The site on this AAA ATPase from the Terrabacteria group posed a mixed chemical problem. Its strands and loops presented broad aromatic side chains beside polar groups, so a binder had to cover the rings without stranding hydrogen-bonding partners away from water.

Target sequence: MIISEVSQGQKAPYSVSGTVLTVGTVAIDLQERQQSVQNVVNVCLDNQLQTMAEGLGAWYVATIVIPPRQRQLTPTGELDEDENEIMTEIGLPLDTNRVELRLWGLPQAYNQESIPEESNEEVSE

Starting minibinder, 73 residues: SNMSEAEIKALIEKIGKEILETNKGVDMSEEEFIARAQNELDVRLSLHGVSPALSGKIAKKLFKEWKKQQAQQ

Folding the sequences together gives this model.
Amino acid sequence: MIISEVSQGQKAPYSVSGTVLTVGTVAIDLQERQQSVQNVVNVCLDNQLQTMAEGLGAWYVATIVIPPRQRQLTPTGELDEDENEIMTEIGLPLDTNRVELRLWGLPQAYNQESIPEESNEEVSE
Amino acid sequence: SNMSEAEIKALIEKIGKEILETNKGVDMSEEEFIARAQNELDVRLSLHGVSPALSGKIAKKLFKEWKKQQAQQ
Repeated sequence: MIISEVSQGQKAPYSVSGTVLTVGTVAIDLQERQQSVQNVVNVCLDNQLQTMAEGLGAWYVATIVIPPRQRQLTPTGELDEDENEIMTEIGLPLDTNRVELRLWGLPQAYNQESIPEESNEEVSE
Repeated sequence: SNMSEAEIKALIEKIGKEILETNKGVDMSEEEFIARAQNELDVRLSLHGVSPALSGKIAKKLFKEWKKQQAQQ
């Protein structure tokens, strides 16, 4: 999975189990959501900036870019009238390494944890 | 993305109009509106391969437009 942390601030926690991506409290089956075209799934907060849900909302927390389903021509094992192999097109399983998860900073209102603001200089770790 | 400057400007205008429509009649502070608008611009511009560097400036301009619309009811 390609991880992109684009904005500053704390990001929603995420995990992957098989083809299921969990962002905060939202679970998305990436294989089930894969389509013949690119599929973009957003995770947003509600108007209270407290509850995460898939779809549009008041604050975007994560954007999941699911690539189009790959297809492969595969021999059926049978021959046509001209003794050519009869081919069929199969959909390949999702390659989760091709899925991009873009994470945006959480608003301060969402998780009012005291993250000390240090000086005007940002301190990494 | 292969977007021209004209296409980028049109995209920003489209996103801006949608932000104004979505937030019509919603009660928010200036700080809250600007933060939400900037978040949406950052996300949607990045999805099109457009730099979000101006999202904060655009969000401030959108706030002024939004205030005008709120005053008109």

All structures and binding outcomes here were computed, and none was measured experimentally. Every edit was made to the binder, on the best design so far.

## Trial 1

The edits were N to M at position 39, E to F at position 40 and S to Y at position 46, all in helix 2. N39 had touched target W59 and Y60 and hydrogen-bonded to the Y60 backbone, E40 had rested against target Y60, and the S46 backbone had hydrogen-bonded to target R102. Relative to the start, the edits weakened the predicted association. No reliable pose emerged to show which was responsible.

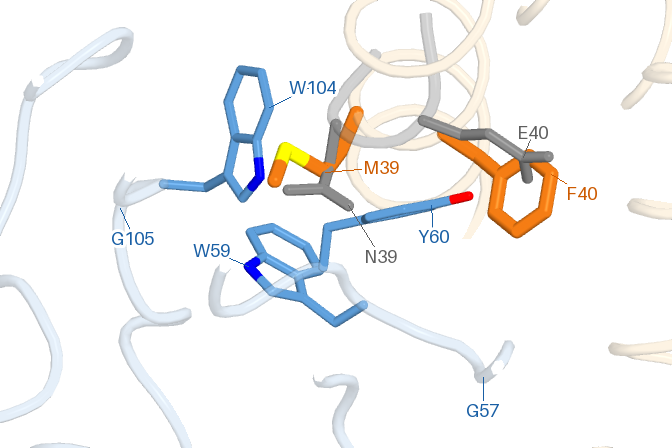
N to M at position 39 and E to F at position 40, with old side chains gray, new ones orange, and target residues including W59 and Y60 blue. In every panel, a dashed line is a polar contact in that particular model; a bond that most other predictions lack is treated as absent in the text.

## Trial 2

This trial combined E to I at position 40, V to L at position 43 and S to M at position 46. V43 had lain against target Y60 and W104, with the other two at Y60 and R102. Following these edits, the complex showed impaired predicted binding. Its geometry was uncertain, but added hydrophobicity was apparently not enough.

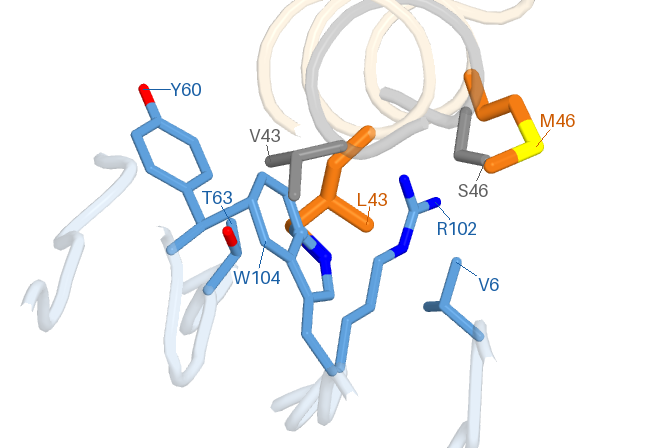
V to L at position 43 and S to M at position 46, near target Y60, R102 and W104.

## Trial 3

R to I at position 36 replaced a helix 2 arginine that touched target L49 and W59 and hydrogen-bonded to the N47 backbone. Predicted binding was severely impaired, with no dependable pose. Isoleucine probably lacked both the reach and the side-chain donors to engage that target loop.

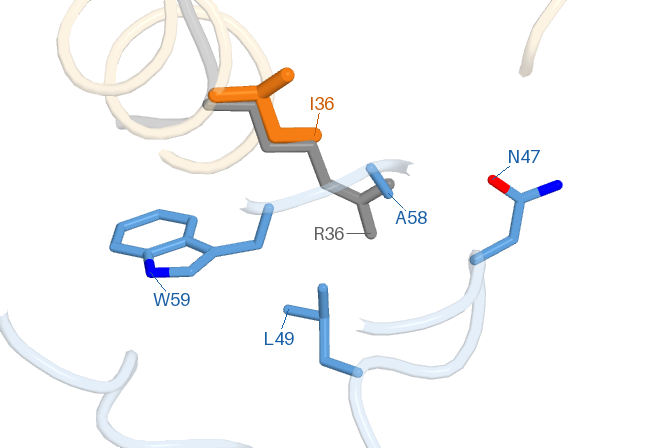
R to I at position 36, overlaid on the earlier pose beside target N47, L49 and W59.

## Trial 4

N to E at position 39, E to L at position 40 and V to N at position 43 changed residues surrounding target Y60. The combination was expected to weaken binding. New contacts were unresolved, though placing a carboxylate near the target backbone may have contributed.

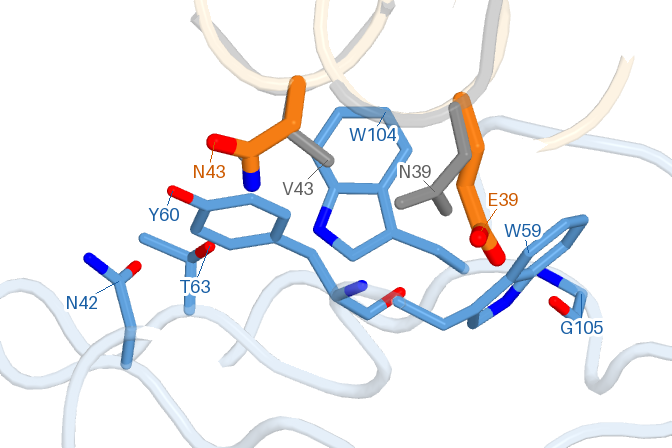
V to N at position 43 and N to E at position 39, overlaid near target W59, Y60 and W104.

## Trial 5

A to G at position 35, R to Q at position 36 and E to S at position 40 shortened side chains that together touched target N47, L49, W59 and Y60. The predicted outcome was a loss of affinity. The pose was unsettled, but reduced packing and glycine's tendency to loosen helices were plausible causes.

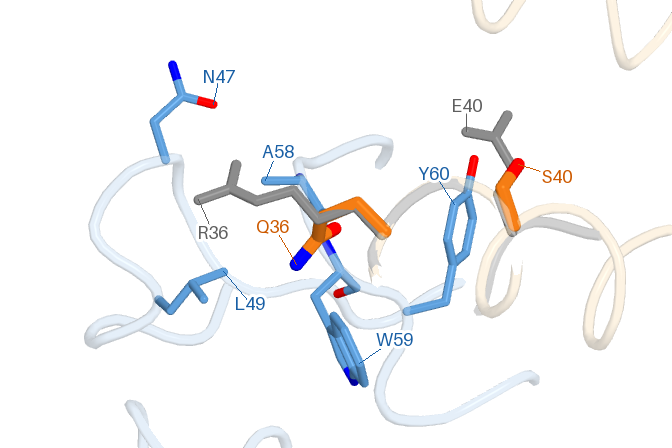
R to Q at position 36 and E to S at position 40, overlaid near target N47, W59 and Y60.

## Trial 6

N to E at position 39, E to L at position 40 and V to E at position 43 altered the face against target W59, Y60 and W104. Relative to the best design so far, they greatly weakened the modelled association, leaving no clear pose. Only position 43 differed from trial 4, suggesting that charge there cost more than a neutral amide.

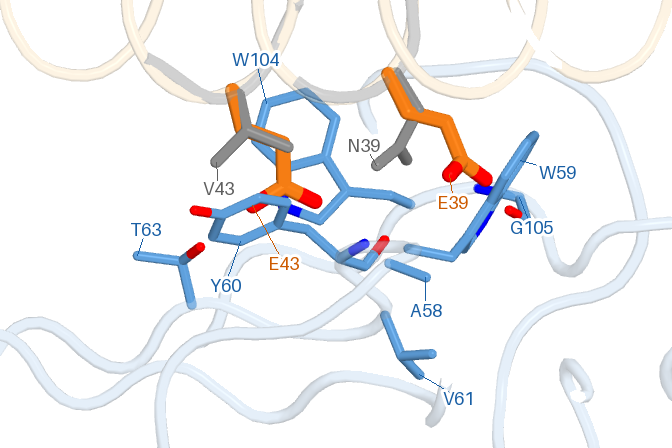
N to E at position 39 and V to E at position 43, overlaid near target Y60 and W104.

## Trial 7

The edits were R to F at position 36, N to Y at position 39 and V to H at position 43, where the old residues spanned the target from N47 to W104. Afterward, the complex showed sharply impaired computed binding and could not be placed reliably. Rings probably could not replace the hydrogen bonds to the target backbone.

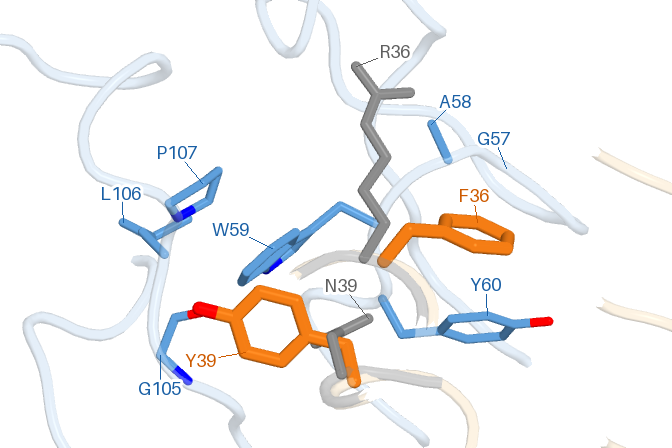
N to Y at position 39 and R to F at position 36, overlaid near target W59 and Y60.

## Trial 8

N to Q at position 39 and S to Y at position 46 accompanied L to R at position 47. The first two had hydrogen-bonded to target Y60 and R102, while the leucine, also in helix 2, touched target V40 and T63. Predicted binding was heavily impaired. With no trustworthy structure, an overlong amide, a bulky ring and a buried charge all remained possible causes.

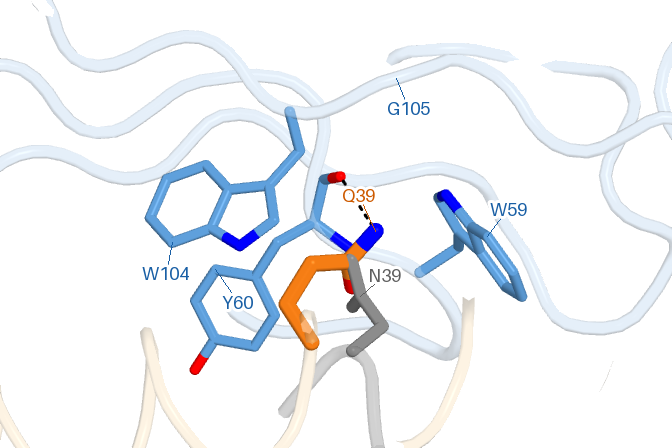
N to Q at position 39, near target W59, Y60 and W104.

## Trial 9

V to E at position 43 alone replaced the valine against target Y60 and W104. It was expected to weaken binding greatly. Although its contacts were uncertain, the likely cost was stripping water from a carboxylate beside aromatic rings.

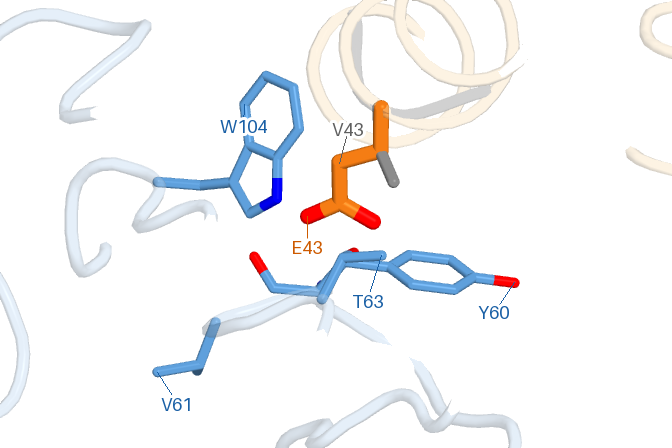
V to E at position 43, overlaid near target Y60, T63 and W104.

## Trial 10

This trial joined E to A at position 32, E to L at position 40 and, in helix 3, G to L at position 56. Only E40 had a steady partner, target Y60. The prediction was a loss of affinity. No firm pose emerged, and the contacts did not explain the loss.

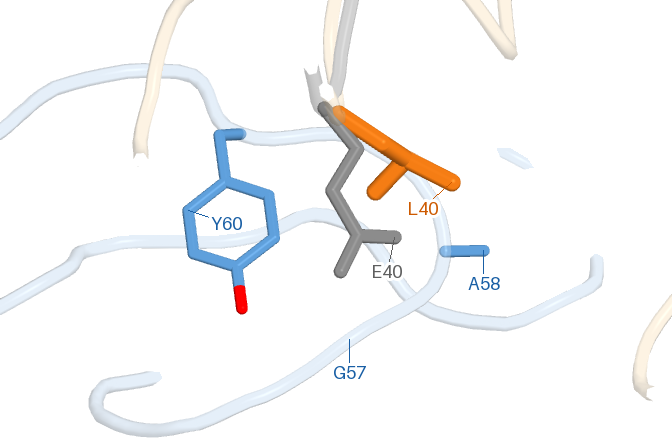
E to L at position 40, near target G57, A58 and Y60.

## Trial 11

V to I at position 43 added one carbon to the side chain meeting target Y60 and W104. Relative to the best design so far, still the start, it greatly weakened the predicted association. No credible pose explained this, though it suggested that shape mattered beyond hydrophobicity.

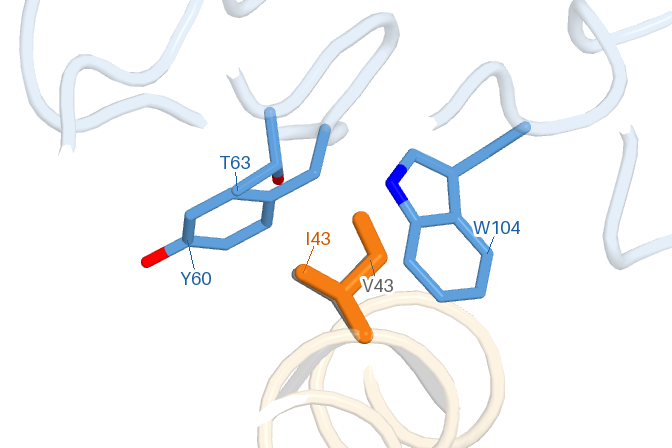
V to I at position 43, overlaid near target Y60, T63 and W104.

## Trial 12

N to E at position 39, E to M at position 40 and V to A at position 43 again changed the cluster around target Y60. Following the edits, modelled binding was impaired and the placement doubtful. Alanine may have covered too little aromatic surface, but its effect was not isolated.

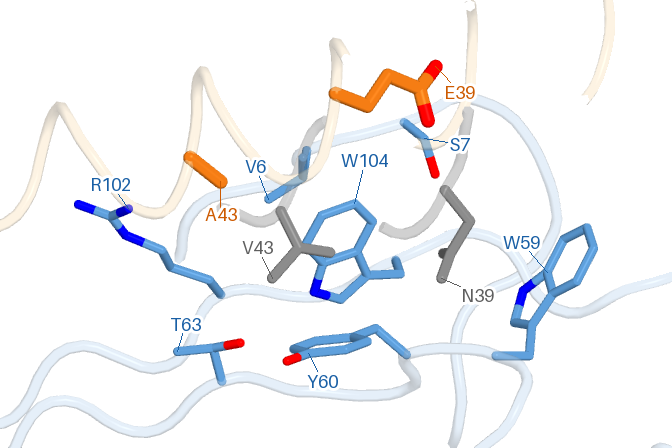
V to A at position 43 and N to E at position 39, near target W59, Y60 and W104.

## Trial 13

V to Y at position 43 put a ring where valine had met target Y60 and W104. Predicted binding was improved, and this edit was the first carried forward. Tyrosine kept both partners, perhaps because a flat ring fitted where branched isoleucine did not. Binder P52 gained contact with target V6, while binder E40 and L47 lost their packing against target Y60 and V40, respectively.

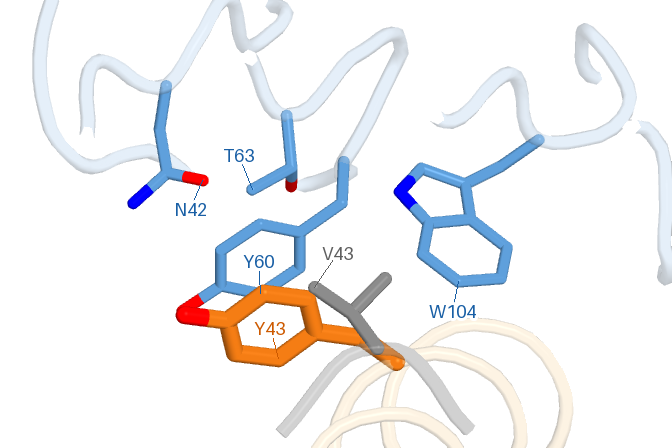
V to Y at position 43, near target N42, Y60, T63 and W104.

## Trial 14

The edits were E to L at position 31, R to S at position 36 and E to Q at position 40. The helix 2 glutamates had only grazed target Q108 and Y60, whereas the arginine engaged target N47, L49 and W59. The set was expected to weaken binding substantially. Its pose was indeterminate, but trial 3 made the missing arginine the likeliest cause.

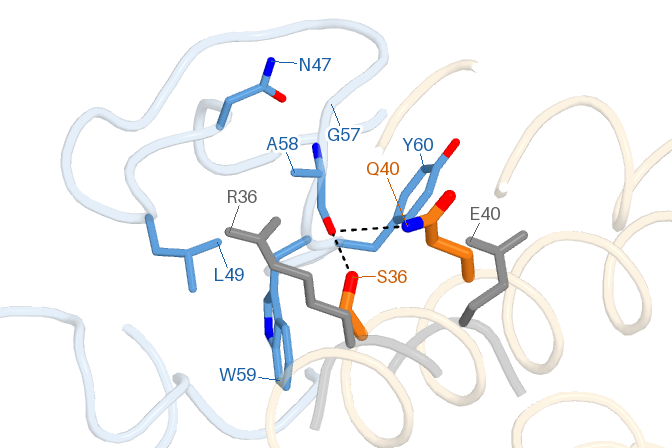
R to S at position 36 and E to Q at position 40, near target N47, W59 and Y60.

## Trial 15

E to D at position 31, N to R at position 39 and Y to Q at position 43 altered a glancing contact with target Q108 and closer ones with W59, Y60 and W104. The predicted outcome was a large loss of affinity. New contacts were unclear, though removing the asparagine and the ring plausibly disrupted the central fit.

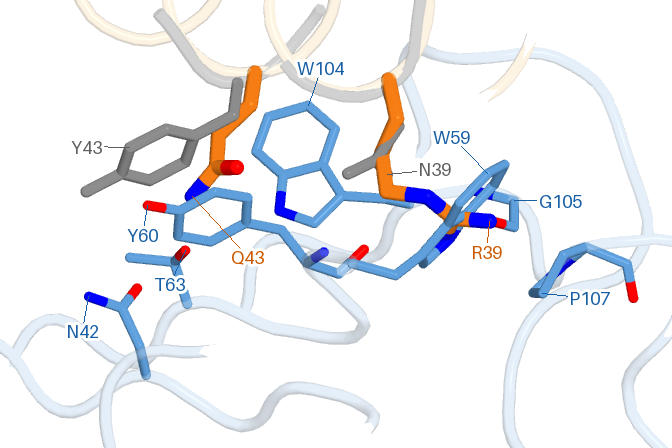
Y to Q at position 43 and N to R at position 39, overlaid near target W59, Y60 and W104.

## Trial 16

P to I at position 52 replaced the helix 3 proline touching target V6. Relative to the best design so far, it greatly weakened the computed association, and no convincing pose remained. Proline's constrained backbone may have mattered as much as its contact.

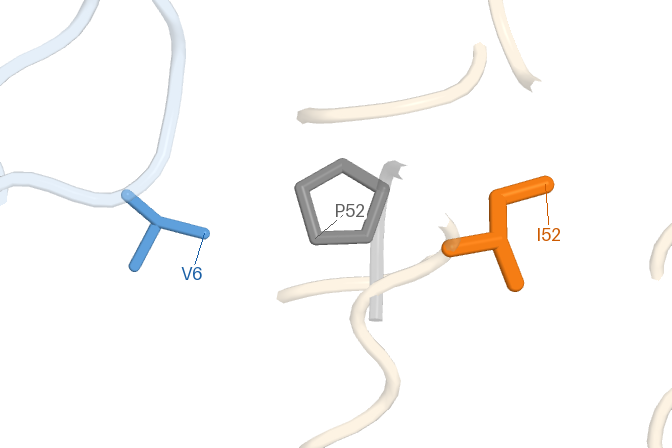
P to I at position 52, overlaid beside target V6.

## Trial 17

N to I at position 39, Y to M at position 43 and S to Q at position 46 changed residues lining target W59, Y60 and W104, the serine by now resting on W104. Following these edits, predicted binding was badly impaired. The geometry was unresolved, but isoleucine's inability to form a side-chain hydrogen bond probably contributed.

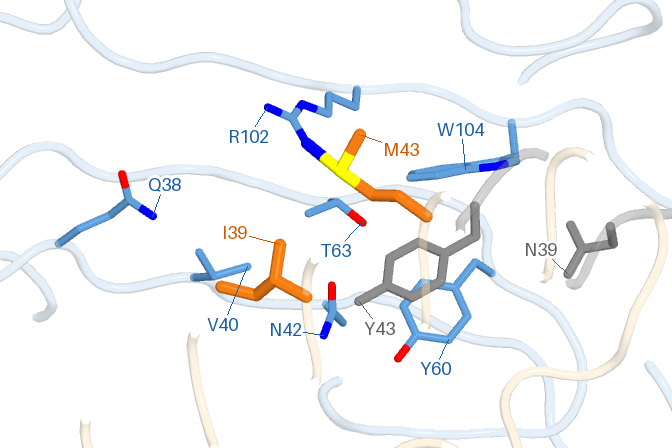
Y to M at position 43 and N to I at position 39, near target Y60 and W104.

## Trial 18

T to V at position 22, in helix 1, came with E to S at position 40 and Y to V at position 43. The threonine had no steady target contact, the glutamate brushed target Y60, and the tyrosine lay against target Y60 and W104. Predicted binding was greatly improved, and all three edits were kept.

The pose shifted. Binder V22 packed against target L56, G57 and A58, and its backbone hydrogen-bonded to target N47, which binder V26 also reached. Binder S40 and R44 met target Y60, while binder V43 retained the tyrosine's partners. Binder D42 and S46 left target W104, and binder P52 left target V6. Recruiting helix 1 through a nonpolar side chain was a plausible explanation, but no variant isolated it.

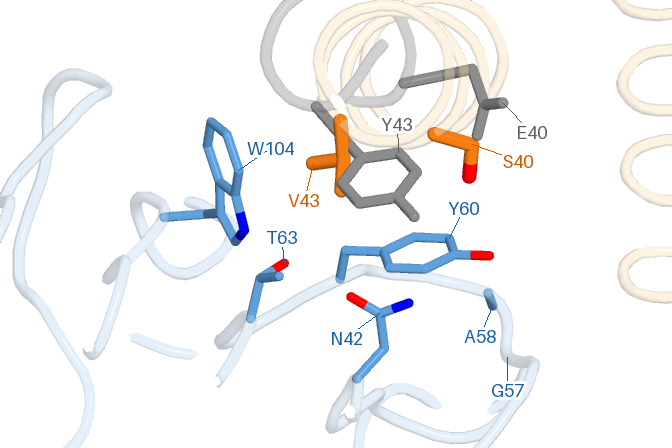
Y to V at position 43 and E to S at position 40, near target A58, Y60 and W104.

## Trial 19

N to E at position 39 replaced the asparagine that still touched target W59 and Y60 and hydrogen-bonded to the Y60 backbone. It was expected to weaken binding greatly, and was not kept. No secure pose emerged, but glutamate, longer, charged and lacking a side-chain donor, probably could not reproduce that bond.

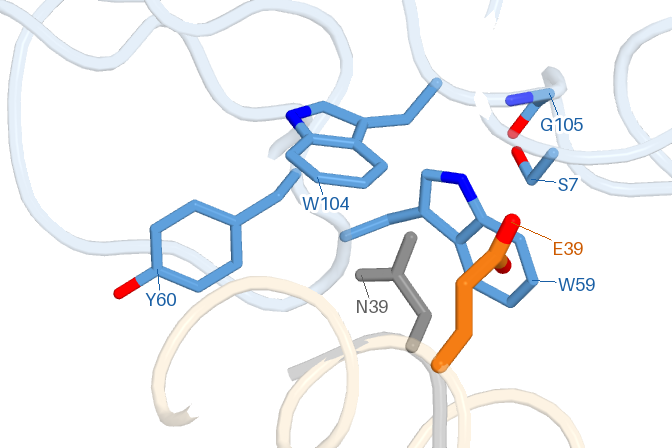
N to E at position 39, overlaid near target W59, Y60 and W104.

## What the predictions favored

The best design overall came from trial 18. It differed from the start by T to V at position 22 and E to S at position 40, with far better predicted binding and a confidently modelled interface.

Final sequence: SNMSEAEIKALIEKIGKEILEVNKGVDMSEEEFIARAQNSLDVRLSLHGVSPALSGKIAKKLFKEWKKQQAQQ

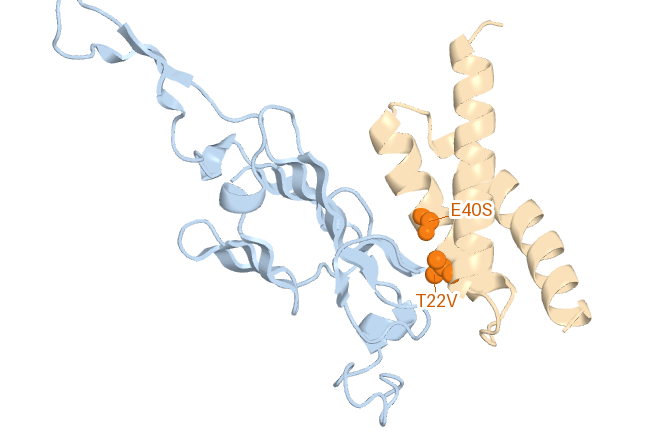
The whole final complex, with the target pale blue, the binder pale orange and side chains differing from the start as orange spheres.

The predictions favored a helix laid across target W59, Y60 and W104 and secured by hydrogen bonds to the target backbone. On the binder, that meant arginine's long reach at position 36 and asparagine's short, neutral amide at position 39, flanked by nonpolar A35 and L47. Position 43 was selective about shape: valine served in the best design, and tyrosine outperformed it in the starting background. Valine at position 22 and a small serine at position 40 were favored together, in a pose that extended the interface over target N47 and L56 through A58.

The predictions disfavored every variant that replaced binder R36 or N39, as well as glutamate or isoleucine at position 43 and isoleucine in place of P52 while it touched the target. They favored adding nonpolar contact around the hydrogen bonds to the target backbone while leaving those bonds intact.